# A helical minibinder against a gammaproteobacterial CBS domain protein

An isoleucine on a helical stretch of the target, a CBS domain-containing protein from Gammaproteobacteria, lay where the second and third helices of a 63-residue minibinder both met its surface. Every structure and binding outcome here was predicted from a model of the interface, and none was measured.

Target sequence: MHDIPIDHVMTPDPATVSPQSSAAEARRLLDSNVINHLPVVEDGRLVGILSSSDFLKLHLLDGKLPIFADATVSQIMETKVIVLRETSTLLDAAEKLSIGGFHALPVVDRKKRLVGMVTSSDLIGELVSRLDGQRAG

Starting binder: MTREEREALRREIREEIIELMREMGMDDPEDPRLALRFLDSINDGARLEEFQRQIREFRRRNQ

Predicted structure:
Amino acid sequence: MHDIPIDHVMTPDPATVSPQSSAAEARRLLDSNVINHLPVVEDGRLVGILSSSDFLKLHLLDGKLPIFADATVSQIMETKVIVLRETSTLLDAAEKLSIGGFHALPVVDRKKRLVGMVTSSDLIGELVSRLDGQRAG
Amino acid sequence: MTREEREALRREIREEIIELMREMGMDDPEDPRLALRFLDSINDGARLEEFQRQIREFRRRNQ
């Protein structure tokens, strides 16, 4: 179980956004794809992350303060991103998610290029699948 | 506007954003982070002044 490669669990080729994109486009992507986290990628490399909760807070101010109308992703993204490496395991993901108040981890290669995303739901789903497969007849 | 003046203005706006969000019922220390990241991205003094003006106008109308 603790040897499970992260690529068996992760979502490959996740939806992403450019740091030059508008905050409005990023919000649309989060809403339309029913996802809670959106990695920010430039030239293939992970440079930040956005969450749907961030946009809920900004939405309360959006439309009330016109200055936010032209905000870009780079101006609002979180740049201190906790990541997994492509060589990580399910246990590595579980340990990192268990520590912090976050629910998703980008998976990157040695050059910090984004290769996937792992959520708490992905981990739970994998555990359920393996426990069902371990049931003895 | 000088760099020193711009940074003083940025500090004023920072406090005003925090207070505005508190007035709107957003009391979690994490609530202003996105707005504060946006503030920190603005390097133009005229845009900072406009930001402060918008915050103050909004607060005035809602008191």
């Amino acid at each position: 179980m603790h040897d499970i490669p992260i690529d068996h669990v992760m979502t490959p080729d996740p939806a992403t956004v450019s740091p030059q994109s508008s905050a409005a486009e990023a919000r649309r992507l989060l809403d339309s794809n029913v996802i809670n986290h959106l990695p920010v990628v430039e030239d293939g490399r992970l440079v930040g992350i956005l969450s749907s909760s961030d946009f809920l807070k900004l939405h309360l101010l959006d439309g009330k303060l016109p200055i936010f109308a032209d905000a870009t992703v780079s101006q609002i993204m979180e740049t201190k991103v906790i990541v997994l490496r492509e060589t990580s395991t399910l246990l590595d993901a579980a340990e990192k998610l268990s520590i912090g108040g976050f629910h998703a981890l980008p998976v990157v290669d040695r050059k910090k290029r984004l290769v996937g995303m792992v959520t708490s739901s992905d981990l739970i789903g994998e555990l359920v699948s393996r426990l069902d497969g371990q049931r003895a007849g | 506007m000088t760099r020193e003046e711009r940074e003083a203005l940025r500090r004023e706006i920072r406090e005003e954003i925090i207070e505005l969000m508190r007035e709107m019922g957003m009391d979690d220390p994490e609530d202003p982070r996105l707005a504060l990241r946006f503030l920190d991205s603005i390097n133009d003094g005229a845009r900072l002044e406009e930001f402060q003006r918008q915050i103050r106008e909004f607060r005035r109308r809602n008191q």

That isoleucine, target I67, belonged to a largely nonpolar surface that included L61, L65, F68 and I76, with charged residues such as D54, K57, D70 and E78 nearby. Each mutant carried one swap in the binder and was compared with the parent sequence, meaning the best design up to that point.

## Helices 2 and 3 along target L65 to E78

Swapping R to I at position 37, in helix 2, gave a large predicted loss. The arginine had formed salt bridges with target D54 and E78, hydrogen-bonded to the backbone of I76 and M77, and rested against I76 through E78. Isoleucine offers neither charge nor side-chain hydrogen bonds, which probably explains why the mutant could not be placed reliably.

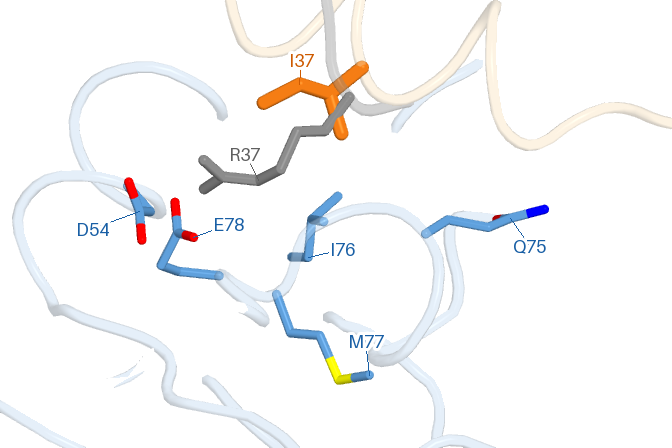
R to I at position 37 beside target D54, I76, M77 and E78, with the old side chain gray, the new one orange and target residues blue. In every panel, a dashed line is a polar contact in that particular model; the text follows the consensus of the predictions, so the two can differ.

F to Y at position 38, next along the helix, was predicted to be strongly deleterious. The phenylalanine had nestled among target I67, F68, A71, Q75 and I76, with a hydrogen bond between its backbone and that of Q75. The mutant's pose was uncertain, but the added hydroxyl may have been costly to bury in that mostly nonpolar pocket.

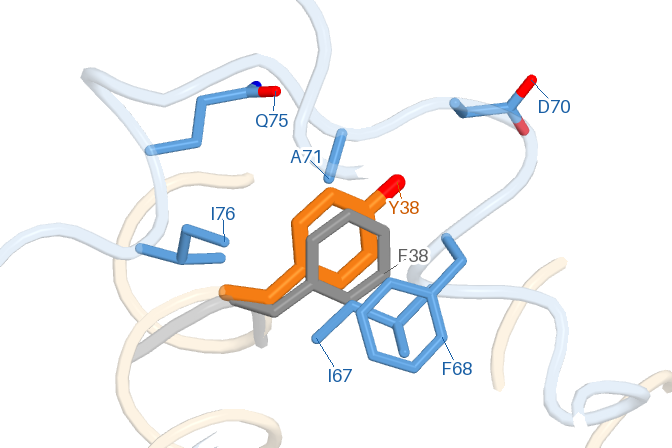
F to Y at position 38 among target I67, F68, A71, Q75 and I76.

With Q to L at position 54, in helix 3, the design was much less likely to bind, by the model. The glutamine had lain against target L65, P66 and I67 and hydrogen-bonded to the I67 backbone. Leucine has similar bulk but no amide to make that bond, and no dependable complex emerged.

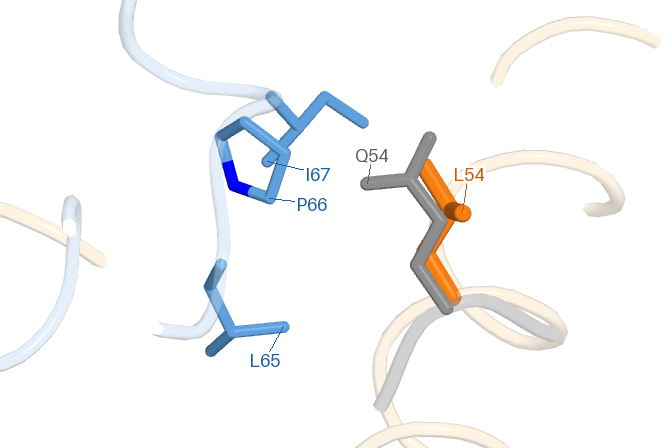
Q to L at position 54 beside target L65, P66 and I67.

Back in helix 2, F to M at position 38 brought a predicted loss, though a smaller one than tyrosine had. The model did not settle on a placement. Flexible, nonpolar methionine may have suited the pocket by target F68 and A71 chemically while lacking the ring's broad packing surface.

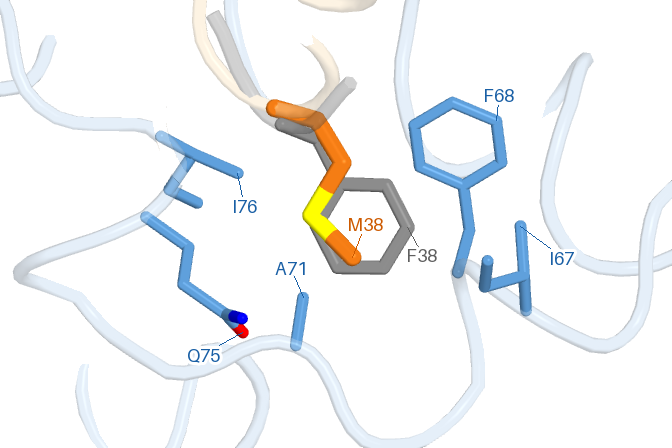
F to M at position 38 among target I67, F68, A71, Q75 and I76.

The swap of Q to I at position 54 produced a large predicted loss. Like leucine, isoleucine could not replace the hydrogen bond to the target I67 backbone, and the binder's position became uncertain.

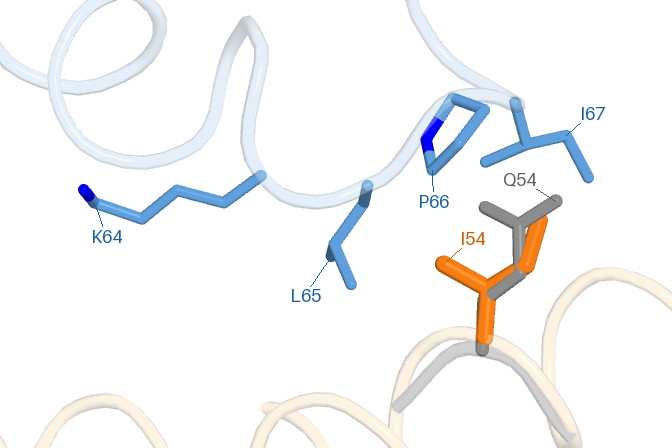
Q to I at position 54, laid onto the parent's pose near target K64, L65, P66 and I67.

Q to V at position 54 was predicted to be highly deleterious. This mutant also lacked a trustworthy pose against target L65 to I67. Since a smaller nonpolar side chain did not help, the missing amide seemed a likelier cause than crowding.

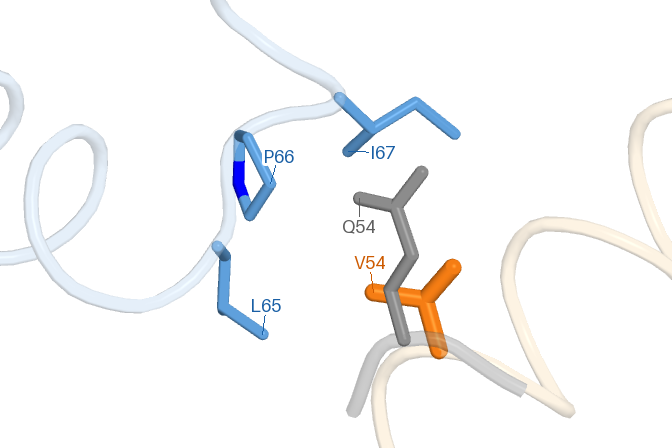
Q to V at position 54 beside target L65, P66 and I67.

Changing R to F at position 37 made binding far less likely, by the model. An aromatic ring could supply bulk, but not arginine's pairing with target D54 and E78 or its hydrogen bonds to the backbone. No convincing arrangement was found.

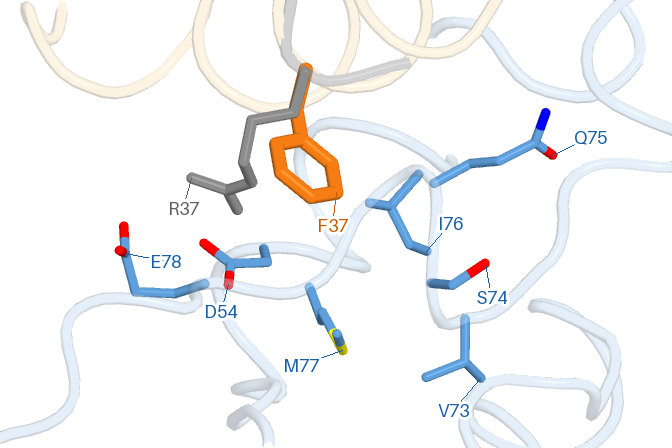
R to F at position 37, overlaid on the parent's pose near target D54 and V73 through E78.

## The acidic residues and the surface around target I67

R to L at position 47, in helix 3, was predicted to be neutral, and the parent sequence was retained. A salt bridge with target D70 gave way to packing against I67. Either the new contact offset the old, or neither contributed much.

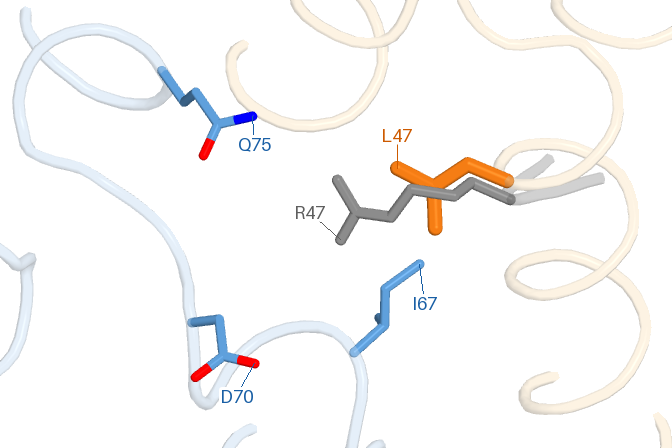
R to L at position 47 near target I67, D70 and Q75.

The mutant with R to K at position 47 was about as likely to bind as the parent sequence, by the model, and was not kept. Despite its positive charge, lysine leaned on target I67 instead of pairing with D70. Elsewhere, binder M24 lost its contact with target L61.

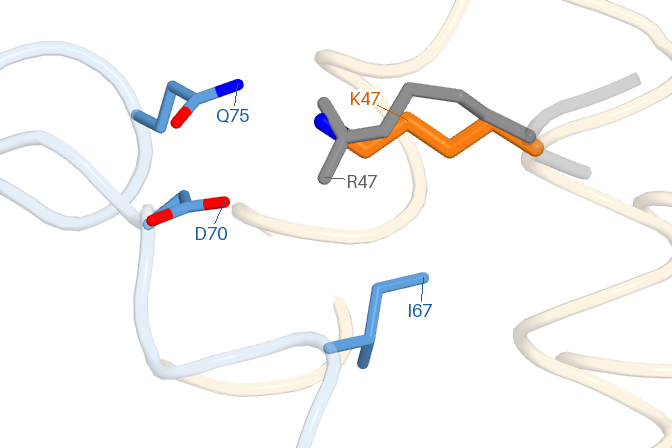
R to K at position 47 near target I67, D70 and Q75.

For R to E at position 37, the predicted loss was large. The swap put a negative charge where arginine had paired with target D54 and E78, and the complex was left poorly defined. Repulsion may have contributed, although the uncharged replacements suggested that losing arginine's interactions was damaging enough.

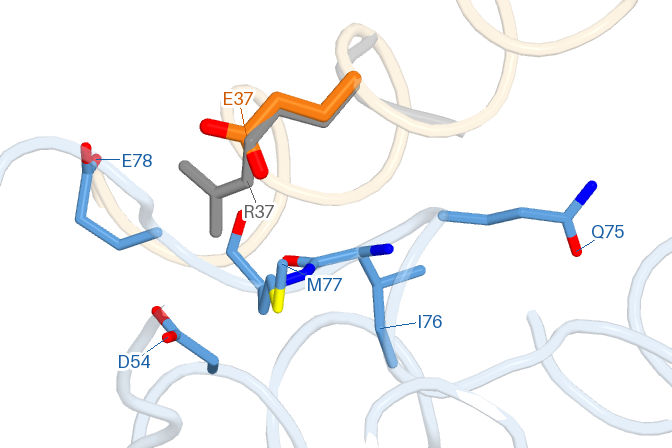
R to E at position 37, laid onto the parent's pose near target D54, I76, M77 and E78.

In helix 3, F to R at position 51 was predicted to be strongly deleterious. The ring had rested on target I67 and F68, whereas the mutant had no reliable placement. A charged group probably fitted poorly against this hydrophobic patch.

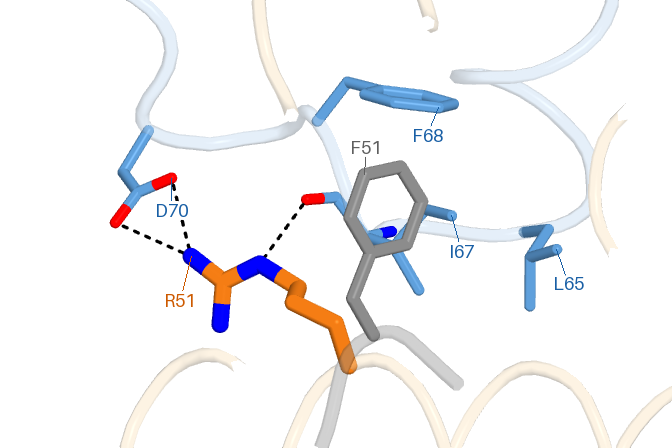
F to R at position 51 near target L65, I67, F68 and D70.

R to H at position 47 left predicted binding essentially unchanged and was not carried forward. Histidine only grazed target I67 and made no salt bridge with D70. With so little replacing it, that bridge appeared dispensable.

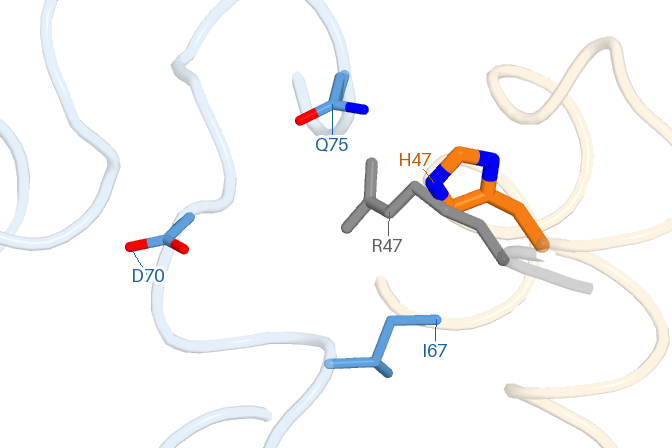
R to H at position 47 near target I67, D70 and Q75.

## The margins of helices 1 and 2

Swapping L to N at position 20, in helix 1, led to a predicted loss. The leucine had only brushed target L61 and L65, so its contacts hardly explained the result or the mutant's uncertain pose. Asparagine, which is polar and a poor helix former, may have unsettled the binder itself.

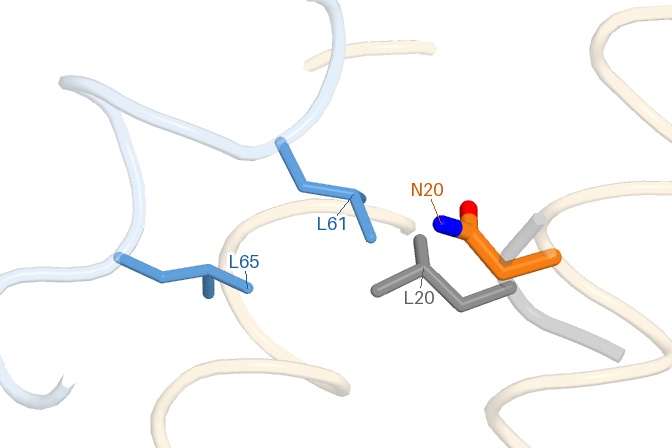
L to N at position 20 near target L61 and L65.

P to R at position 32, in helix 2, gave a large predicted gain, and this mutant became the parent sequence. Neither residue was in consistent contact with the target. Elsewhere, binder L20 gained packing against target L65, while binder M24 and R37 lost packing against target L61 and I76, respectively. These shifts did not readily account for the gain. Replacing a rigid proline or adding a charge may have altered how helix 2 was held, but the swap could not separate those effects.

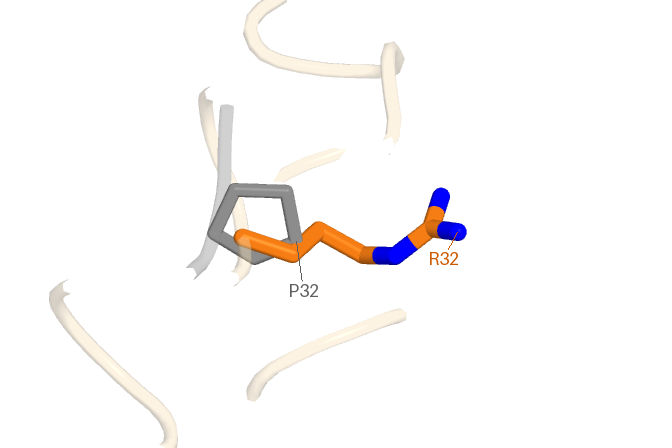
P to R at position 32, with no target residue near enough to be drawn.

## Helix 3 along target K64 to I67

Made with R32 in place, F to Y at position 58 was predicted to be beneficial and joined the parent sequence. Both rings lay against target K64, so the contacts offered no clear reason. A hydroxyl may have been comfortable beside a lysine, where water could plausibly reach it, unlike in the pocket around binder position 38.

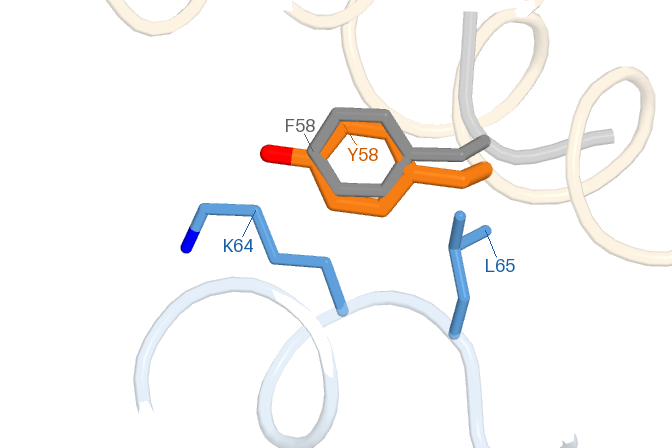
F to Y at position 58 beside target K64 and L65.

With Q to F at position 54, the mutant was much less likely to bind than the updated parent sequence, by the model. No secure pose replaced glutamine's fit against target L65, P66 and I67. Like the aliphatic side chains, the ring could not hydrogen-bond to the I67 backbone, which again implicated the amide.

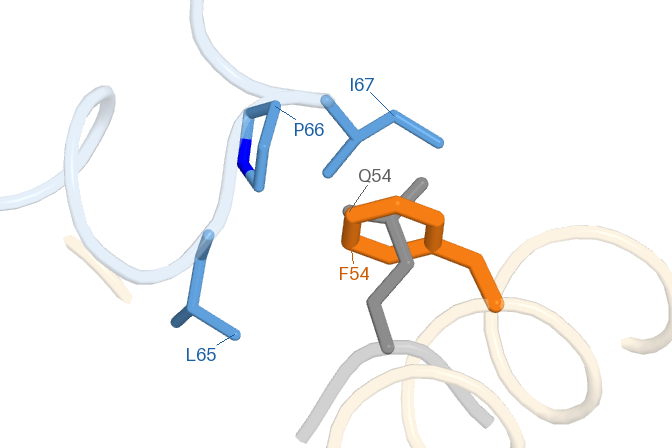
Q to F at position 54 beside target L65, P66 and I67.

## The whole interface

The best design combined P to R at position 32 with F to Y at position 58. It showed a large predicted gain over the start, and its interface was modeled with confidence.

Final binder: MTREEREALRREIREEIIELMREMGMDDPEDRRLALRFLDSINDGARLEEFQRQIREYRRRNQ

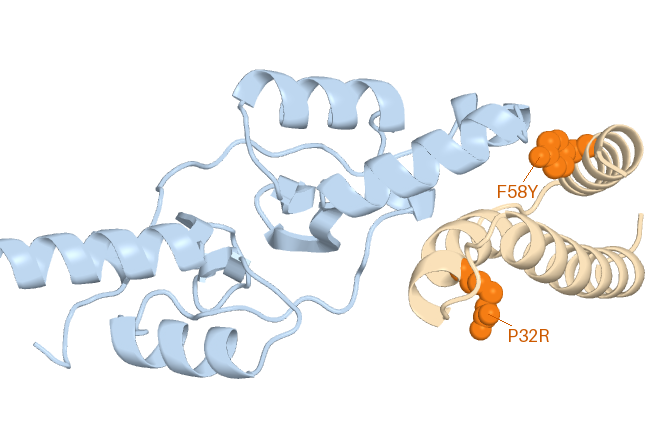
The final complex, with the target pale blue, the binder pale orange and the changed side chains, R32 and Y58, as orange spheres.

Binder positions 37, 38, 51 and 54 appeared to carry the interface. The predictions favored arginine at 37, reaching target E78 and the backbone of I76 and M77, and glutamine at 54, hydrogen-bonding to the target I67 backbone. Alongside these polar anchors, they favored phenylalanines at 38 and 51 against target I67 and F68. Around that core, they preferred leucine to asparagine at 20, arginine to proline at 32 and tyrosine to phenylalanine at 58, while position 47 tolerated every replacement tried.

By the model, the changes to avoid were nonpolar side chains at 37 or 54, a reversed charge at 37, an added hydroxyl or a lost ring at 38, and a positive charge at 51.